The starting design is a nanobody that sits against a largely helical patch of an Hpt domain-containing protein from Ferrimonas.

Target sequence: MAVILNETCIDNLAADAGEDLLGELITVFIDEMEHRQEQVREANVMGQYQELAHSIKGSALTFGADALAEIAKEIEHRSKDQDQEVTAKLPELELCLKQTREQYQNYLNKLP

Starting nanobody: QVQLVESGGGLVQAGGSLRLSCAASGIIASIIIMGWYRQAPGKERELVAGIGLISGKRYYADSVKGRFTISRDNAKNTVYLQMNSLKPEDTAVYYCAAIDPRSAYKFYWGQGTQVTVSS

The predicted pose of the binder on its target:
Amino acid sequence: MAVILNETCIDNLAADAGEDLLGELITVFIDEMEHRQEQVREANVMGQYQELAHSIKGSALTFGADALAEIAKEIEHRSKDQDQEVTAKLPELELCLKQTREQYQNYLNKLP
Amino acid sequence: QVQLVESGGGLVQAGGSLRLSCAASGIIASIIIMGWYRQAPGKERELVAGIGLISGKRYYADSVKGRFTISRDNAKNTVYLQMNSLKPEDTAVYYCAAIDPRSAYKFYWGQGTQVTVSS
């Protein structure tokens, strides 16, 4: 089962940007995922699902949100293939977006 | 597309000061961190200082703390690196960098400016 927050990826981001600035990156990620969740609620065609899932997957991989990346990857692939059953996966995506934002907010709150 | 243009490098005696500038232009709304990296001959590029554009928080490498100060002019989309008490070890090409963490997590780099500190 993929992890919600991969600390190795977070450590790499901190090394790249400076330890004291990691919170800046995490804040943007949380805000982006909140916006994406609203877009997922409004989406109603396969092209929208595909584009949103692609964007979510990219950010999730960068920030180490591996569970979110896995679900987004599946939705992206099903949407590209015009698989109508993808809509049954959207509640799972929304739940994972919420869980991911909560975990990253908790991590952010613990930063020095 | 983001473009970063550095200026202010040069030759200075040990103990002297220099001020580097980095002007950002293009589609810059998504940039949230700007900073300075340096690379001396035969060494890996290292992070020197950074500033968060939302929070204003600053990062300094241990080797420059107390001597270097990063600052930003929000109106001009420009960051500065004030380098005081320069040492020969500070000799390097200094690169401005900007970070866009969204979707593609893009690092943008300037062309570099040479700083040479003579003993």

Residues are numbered sequentially along each chain, not by an antibody scheme. Every structure and every gain, loss or neutral outcome here is computed rather than measured.

In CDR1, Ile32 and Ile33 together cover the target's Leu21, Glu24, Leu25 and Val28. CDR2 hydrogen-bonds to target Glu24, largely through its backbone. From CDR3, Pro101 and Tyr105 reach a patch that includes target Leu25, Thr62 and Phe63, while Phe107 rests on target Asp16. Framework residues Tyr37 and Leu47 meet target Asp16 and Ala17, respectively. Mutations are always in the binder, and each round is compared with the running best.

## Round 1: Ile32Val

Ile32Val is predicted to be advantageous and becomes the running best. In CDR1, isoleucine lies against target Glu24, Leu25 and Val28; valine, a carbon shorter, gives up Leu25. The smaller branched side chain may fit more comfortably, but the contacts alone do not explain the gain.

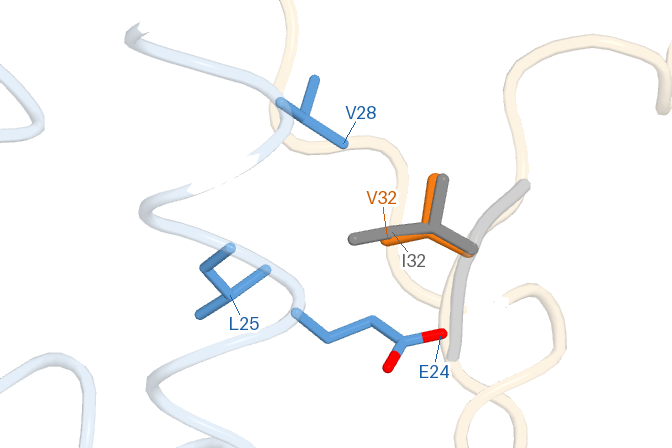
Ile32Val beside target Glu24, Leu25 and Val28, with the old side chain gray, the new one orange and target residues blue. Dashes in these pictures mark polar contacts in a single prediction; the text counts only contacts that most of the models share.

## Round 2: Gly52Asp + Ser103Gln

Gly52Asp + Ser103Gln is predicted to be tolerated, leaving the running best unchanged. In CDR2, Asp52 presses on target Glu24, bringing like charges together, and in CDR3, Gln103 loses serine's backbone hydrogen bond to target Ser59. The pose shifts, with framework contacts gained at target Ala17 and Gly18 that may offset these costs.

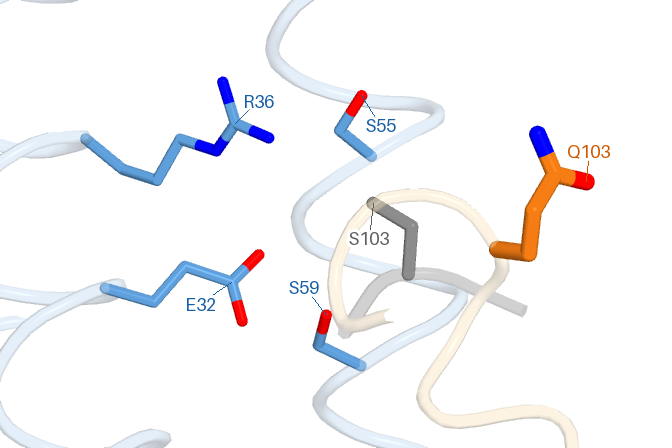
Ser103Gln with target Glu32, Arg36, Ser55 and Ser59.

## Round 3: Phe107Asp

The prediction for Phe107Asp is severely damaging, and it is dropped. The CDR3 phenylalanine rests on target Asp16, whereas aspartate finds no lasting contact. Trading a broad nonpolar surface for a negative charge near an acidic residue probably costs packing and invites repulsion.

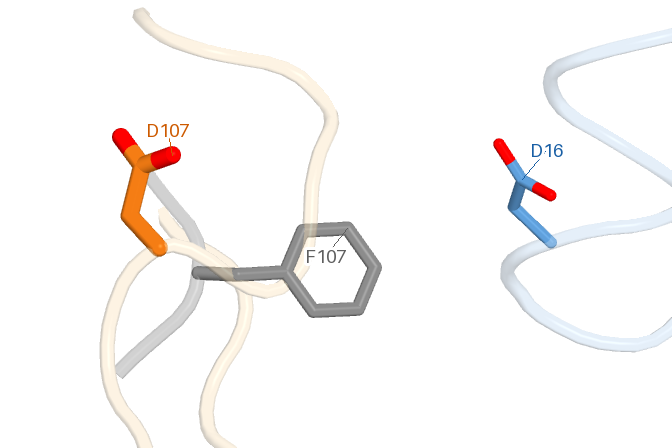
Phe107Asp next to target Asp16.

## Round 4: Tyr105His

Tyr105His is predicted to be damaging, so tyrosine stays. Its ring lies against target Leu13 and Thr62, but the smaller, more polar histidine holds no consistent contact. Binder Pro101 and Arg102 also leave target Val28, and Arg102 comes near the like-charged target Arg36. Tyrosine may therefore help position the surrounding loop.

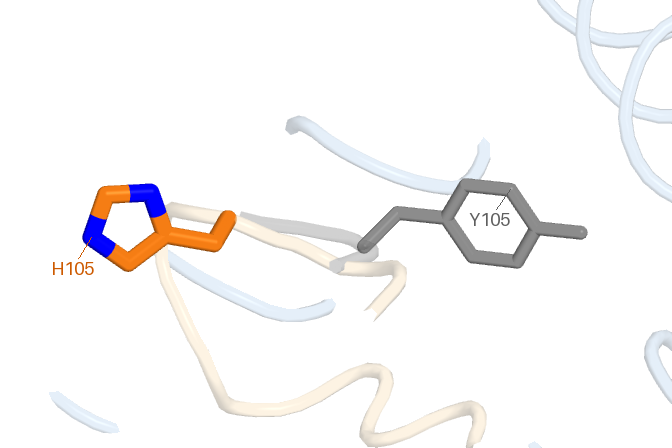
Tyr105His, with the old binder laid onto the new pose and no target residue close enough to draw.

## Round 5: Ile51Val + Lys57Arg

Ile51Val + Lys57Arg makes little predicted difference: it is tolerated but not kept. Both are conservative swaps in CDR2. Position 51 only grazes target Leu21 either way, and Arg57 turns a glancing contact into a hydrogen bond with the backbone of target Asp20, without a net benefit.

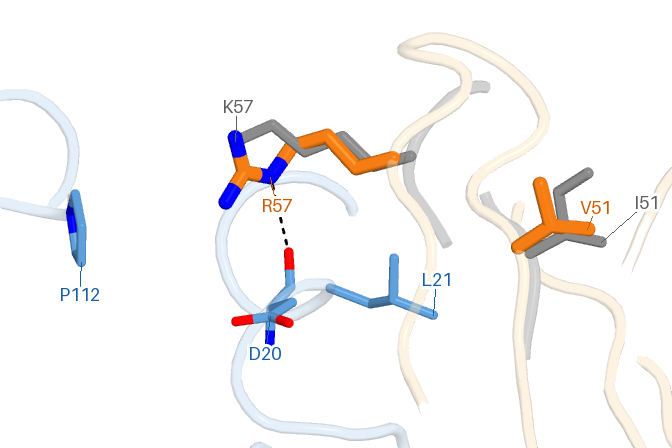
Lys57Arg and Ile51Val near target Asp20, Leu21 and Pro112.

## Round 6: Gly52Ser + Arg58Leu

Gly52Ser + Arg58Leu is predicted to be advantageous, and both mutations carry forward. Glycine hardly reaches target Glu24, but Ser52 sits against it and forms a hydrogen bond, while the backbone bonds from binder Leu53 and Ile54 to that glutamate disappear. Arg58 only brushes target Asp20 and Leu21, and Leu58 has no steady partner. A small hydroxyl suits a carboxylate, which makes serine a plausible contributor, though neither mutation is tested alone.

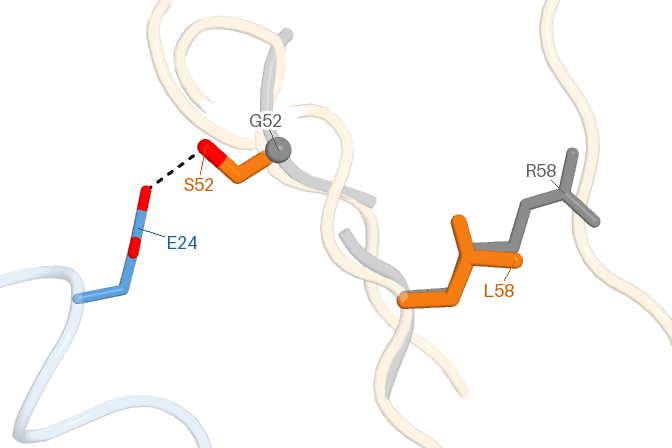
Gly52Ser and Arg58Leu with target Glu24, the old binder laid onto the new pose.

## Round 7: Pro101Arg

Pro101Arg is predicted to be strongly advantageous and joins the running best. By now this CDR3 proline only skims target Val28, Glu32 and Ser59. Arginine lies along Glu32, and binder Ile54 gains contact with Val28. No salt bridge is seen, but a long, positive side chain plausibly suits the acidic neighbor, and removing proline may let the loop settle differently.

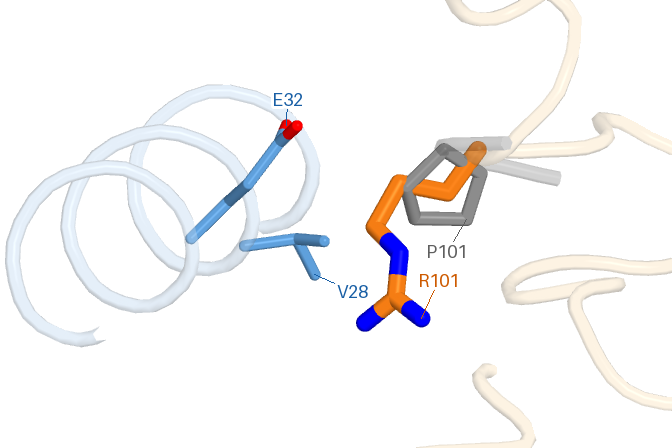
Pro101Arg beside target Val28 and Glu32.

## Round 8: Ser55Leu + Ile99Trp

Ser55Leu + Ile99Trp is set aside as highly damaging in the prediction. Beforehand, binder Ser55 hydrogen-bonds to target Glu24 and Ile99 nestles against target Leu25; afterwards, the nanobody cannot be placed reliably. Leucine cannot make that side-chain bond, and tryptophan may be too bulky for the space, but their effects are not separated.

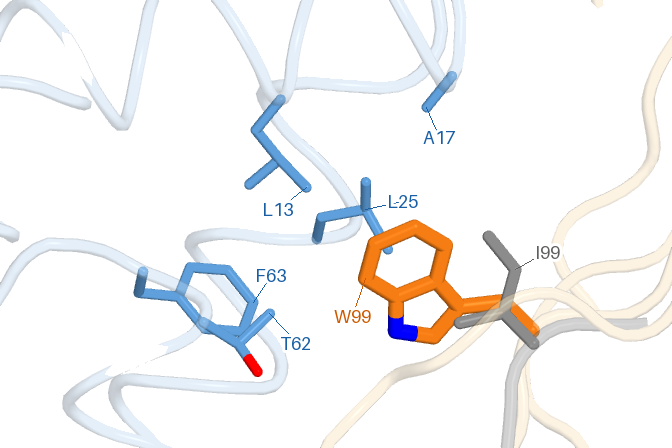
Ile99Trp among target Leu13, Ala17, Leu25, Thr62 and Phe63.

## Round 9: Ser52Asn + Tyr105His

Ser52Asn + Tyr105His is predicted to be very damaging and is discarded. Asn52 keeps the hydrogen bond to target Glu24 but loses serine's packing. In the running best, Tyr105 now touches target Val28, Ser59 and Phe63 and hydrogen-bonds to target Glu32. Histidine instead lies by target Gly58, Ser59 and Thr62, bonding to Ser59, while binder Val32, Ile33 and Ile54 lose hydrophobic contacts. The new polar bonds apparently do not make up for the losses.

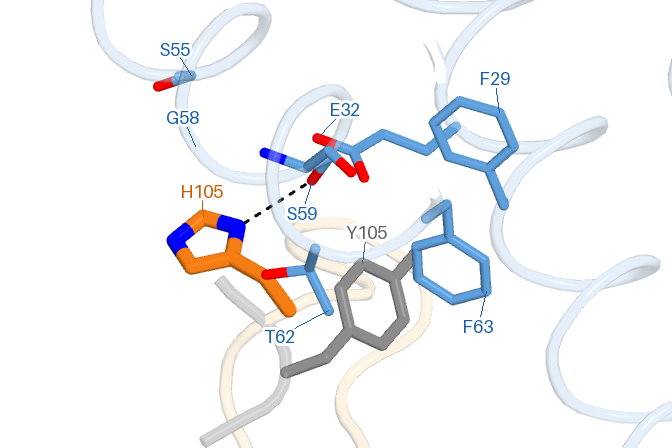
Tyr105His with target Phe29, Glu32, Ser55, Gly58, Ser59, Thr62 and Phe63.

## Round 10: Ile33Phe + Arg101Gln + Ala104Asp

Together, Ile33Phe + Arg101Gln + Ala104Asp is predicted to be severely damaging, and none is kept. Position 33 trades target Leu21, Glu24 and Leu25 for Val28. Gln101 hydrogen-bonds to target Glu32 but lacks arginine's charge. Asp104 loses alanine's packing on target Gly58 and its backbone bond to target Thr62. The pose shifts, taking binder Tyr37 off target Ala17. Extra bulk at 33 or 104 could be responsible, but no single mutation can be blamed.

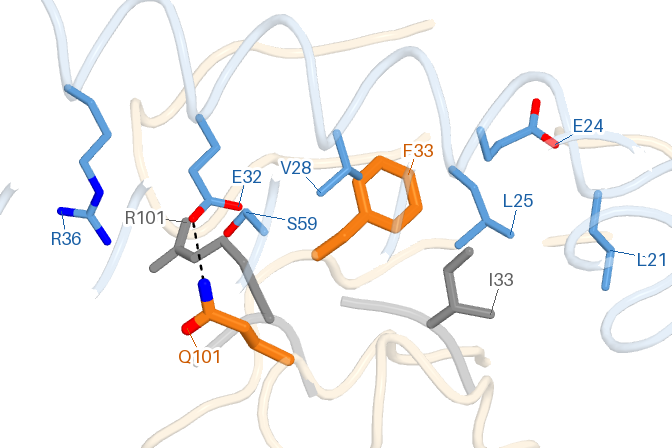
Arg101Gln and Ile33Phe with target Leu21, Glu24, Leu25, Val28, Glu32, Arg36 and Ser59.

## Round 11: Ser55Tyr

Ser55Tyr is predicted to be tolerated, with no real change, so serine remains. The hydrogen bond to target Glu24 gives way to ring packing against Glu24 and target Thr27. That bond thus seems replaceable, which points toward Ile99Trp as the larger problem in round 8, although leucine at 55 is never tested alone.

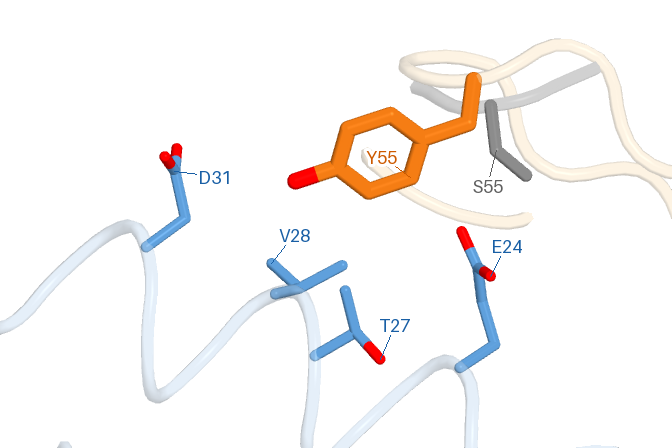
Ser55Tyr beside target Glu24, Thr27, Val28 and Asp31.

## Round 12: Ala104Gln + Tyr105Trp

A heavily damaging effect is predicted for Ala104Gln + Tyr105Trp, and the running best stands. Gln104 only grazes target Gly58 and Thr62, losing alanine's backbone bond. Trp105 spreads over target Leu25, Val28, Thr62 and Phe63, but hydrogen-bonds to target Ser59 instead of Glu32, and binder Val32 leaves Val28. Either enlarged side chain might disturb the loop's fit.

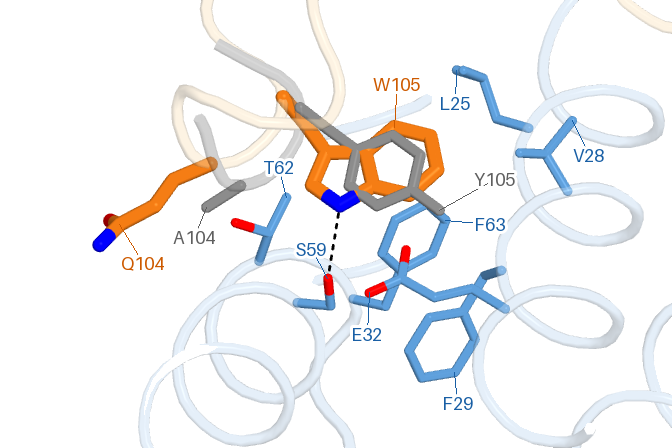
Tyr105Trp and Ala104Gln with target Leu25, Val28, Phe29, Glu32, Ser59, Thr62 and Phe63.

## Round 13: Tyr105Leu

Tyr105Leu is predicted to be very damaging and goes no further. Leucine touches target Thr62 and Phe63 but gives up Val28, Ser59 and the hydrogen bond to Glu32. Binder Ile54 and Tyr59 also lose packing. Hydrophobicity alone seems insufficient here: tyrosine offers a flat ring for the nonpolar patch and a hydroxyl that reaches the acid beside it.

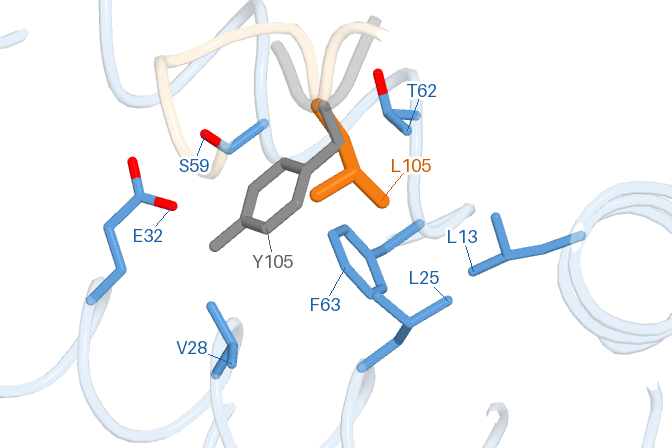
Tyr105Leu among target Leu13, Leu25, Val28, Glu32, Ser59, Thr62 and Phe63.

## Round 14: Ser52Asn + Tyr105Leu

Ser52Asn + Tyr105Leu is likewise predicted to be severely damaging and is not kept. Leu105 again holds only target Thr62 and Phe63. Asn52 bonds to target Glu24 without packing on it, and binder Ser55 loses its bond there. Since leucine alone causes a large loss, this shows only that asparagine does not rescue it.

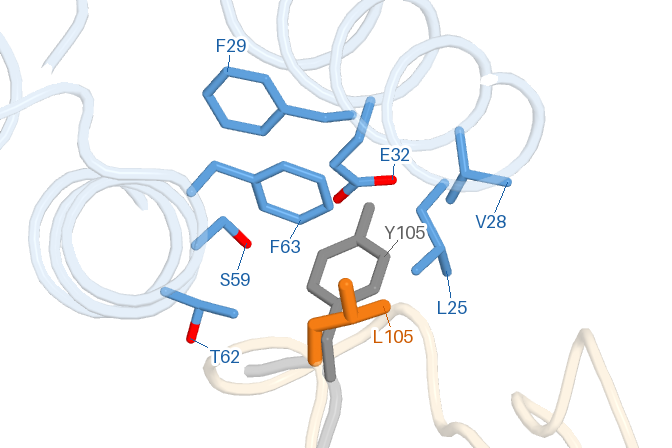
Tyr105Leu with target Leu25, Val28, Phe29, Glu32, Ser59, Thr62 and Phe63.

## Round 15: Ser30Gly

Ser30Gly is tolerated, with essentially no predicted effect, and the running best is unchanged. Neither residue at this CDR1 position makes lasting contact with the target, so removing the side chain probably costs the interface little.

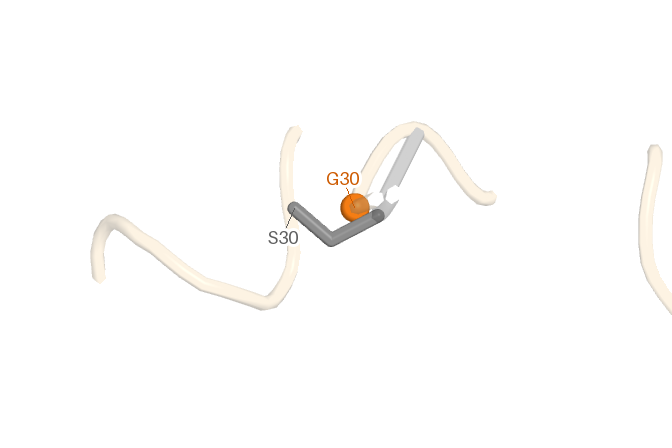
Ser30Gly, with no target residue near enough to draw.

## Round 16: Ile54Val + Arg102Asp + Phe107Ile

Ile54Val + Arg102Asp + Phe107Ile is predicted to be advantageous, and all three carry forward. Val54 preserves the contact with target Val28. Arg102 has no steady partner, whereas Asp102 forms a salt bridge with target Arg36. Phe107 now touches target Ala17, and Ile107 covers both Asp16 and Ala17 while staying nonpolar. The charge reversal is an appealing explanation, but the gain belongs to the set.

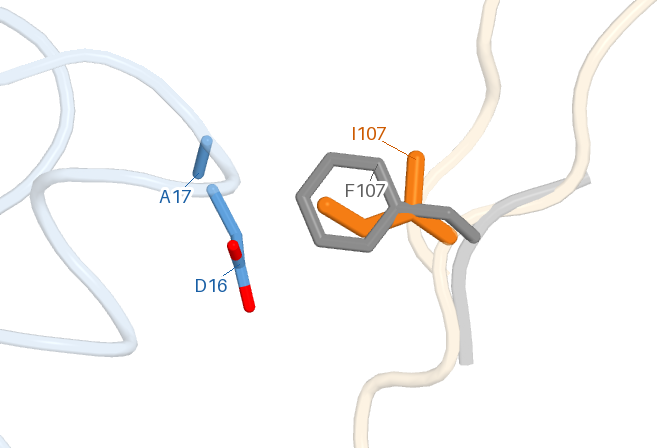
Phe107Ile beside target Asp16 and Ala17.

## What the predictions favor

The best design overall combines Ile32Val + Gly52Ser + Ile54Val + Arg58Leu + Pro101Arg + Arg102Asp + Phe107Ile. It is predicted to be far better than the start, with a confidently modelled interface.

Final nanobody: QVQLVESGGGLVQAGGSLRLSCAASGIIASIVIMGWYRQAPGKERELVAGISLVSGKLYYADSVKGRFTISRDNAKNTVYLQMNSLKPEDTAVYYCAAIDRDSAYKIYWGQGTQVTVSS

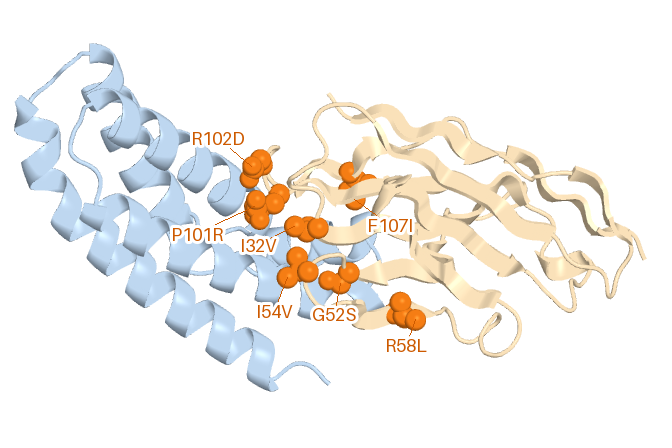
The final complex, with the target pale blue, the binder pale orange and side chains that differ from the start as orange spheres.

The predictions favor compact, branched hydrophobic side chains at binder positions 32, 33, 54 and 99, covering target Leu21, Leu25 and Val28. Target Glu24 takes hydrogen bonds from the hydroxyl-bearing binder residues Ser52, Ser55 and Tyr59, although position 55 also accepts tyrosine. Binder Tyr37 and a nonpolar residue at 107 cover the end of the site around target Asp16 and Ala17.

In CDR3, the clearest preferences are arginine at 101, alongside target Glu32, and tyrosine at 105, spanning target Val28 and Phe63 while bonding to Glu32. With less certainty, the predictions favor a small residue at 104, against target Gly58, and an acid at 102, facing target Arg36. They argue against replacing Tyr105 or putting aspartate at 107 and, on the evidence of combined mutations only, against adding bulk at 33, 99 or 104.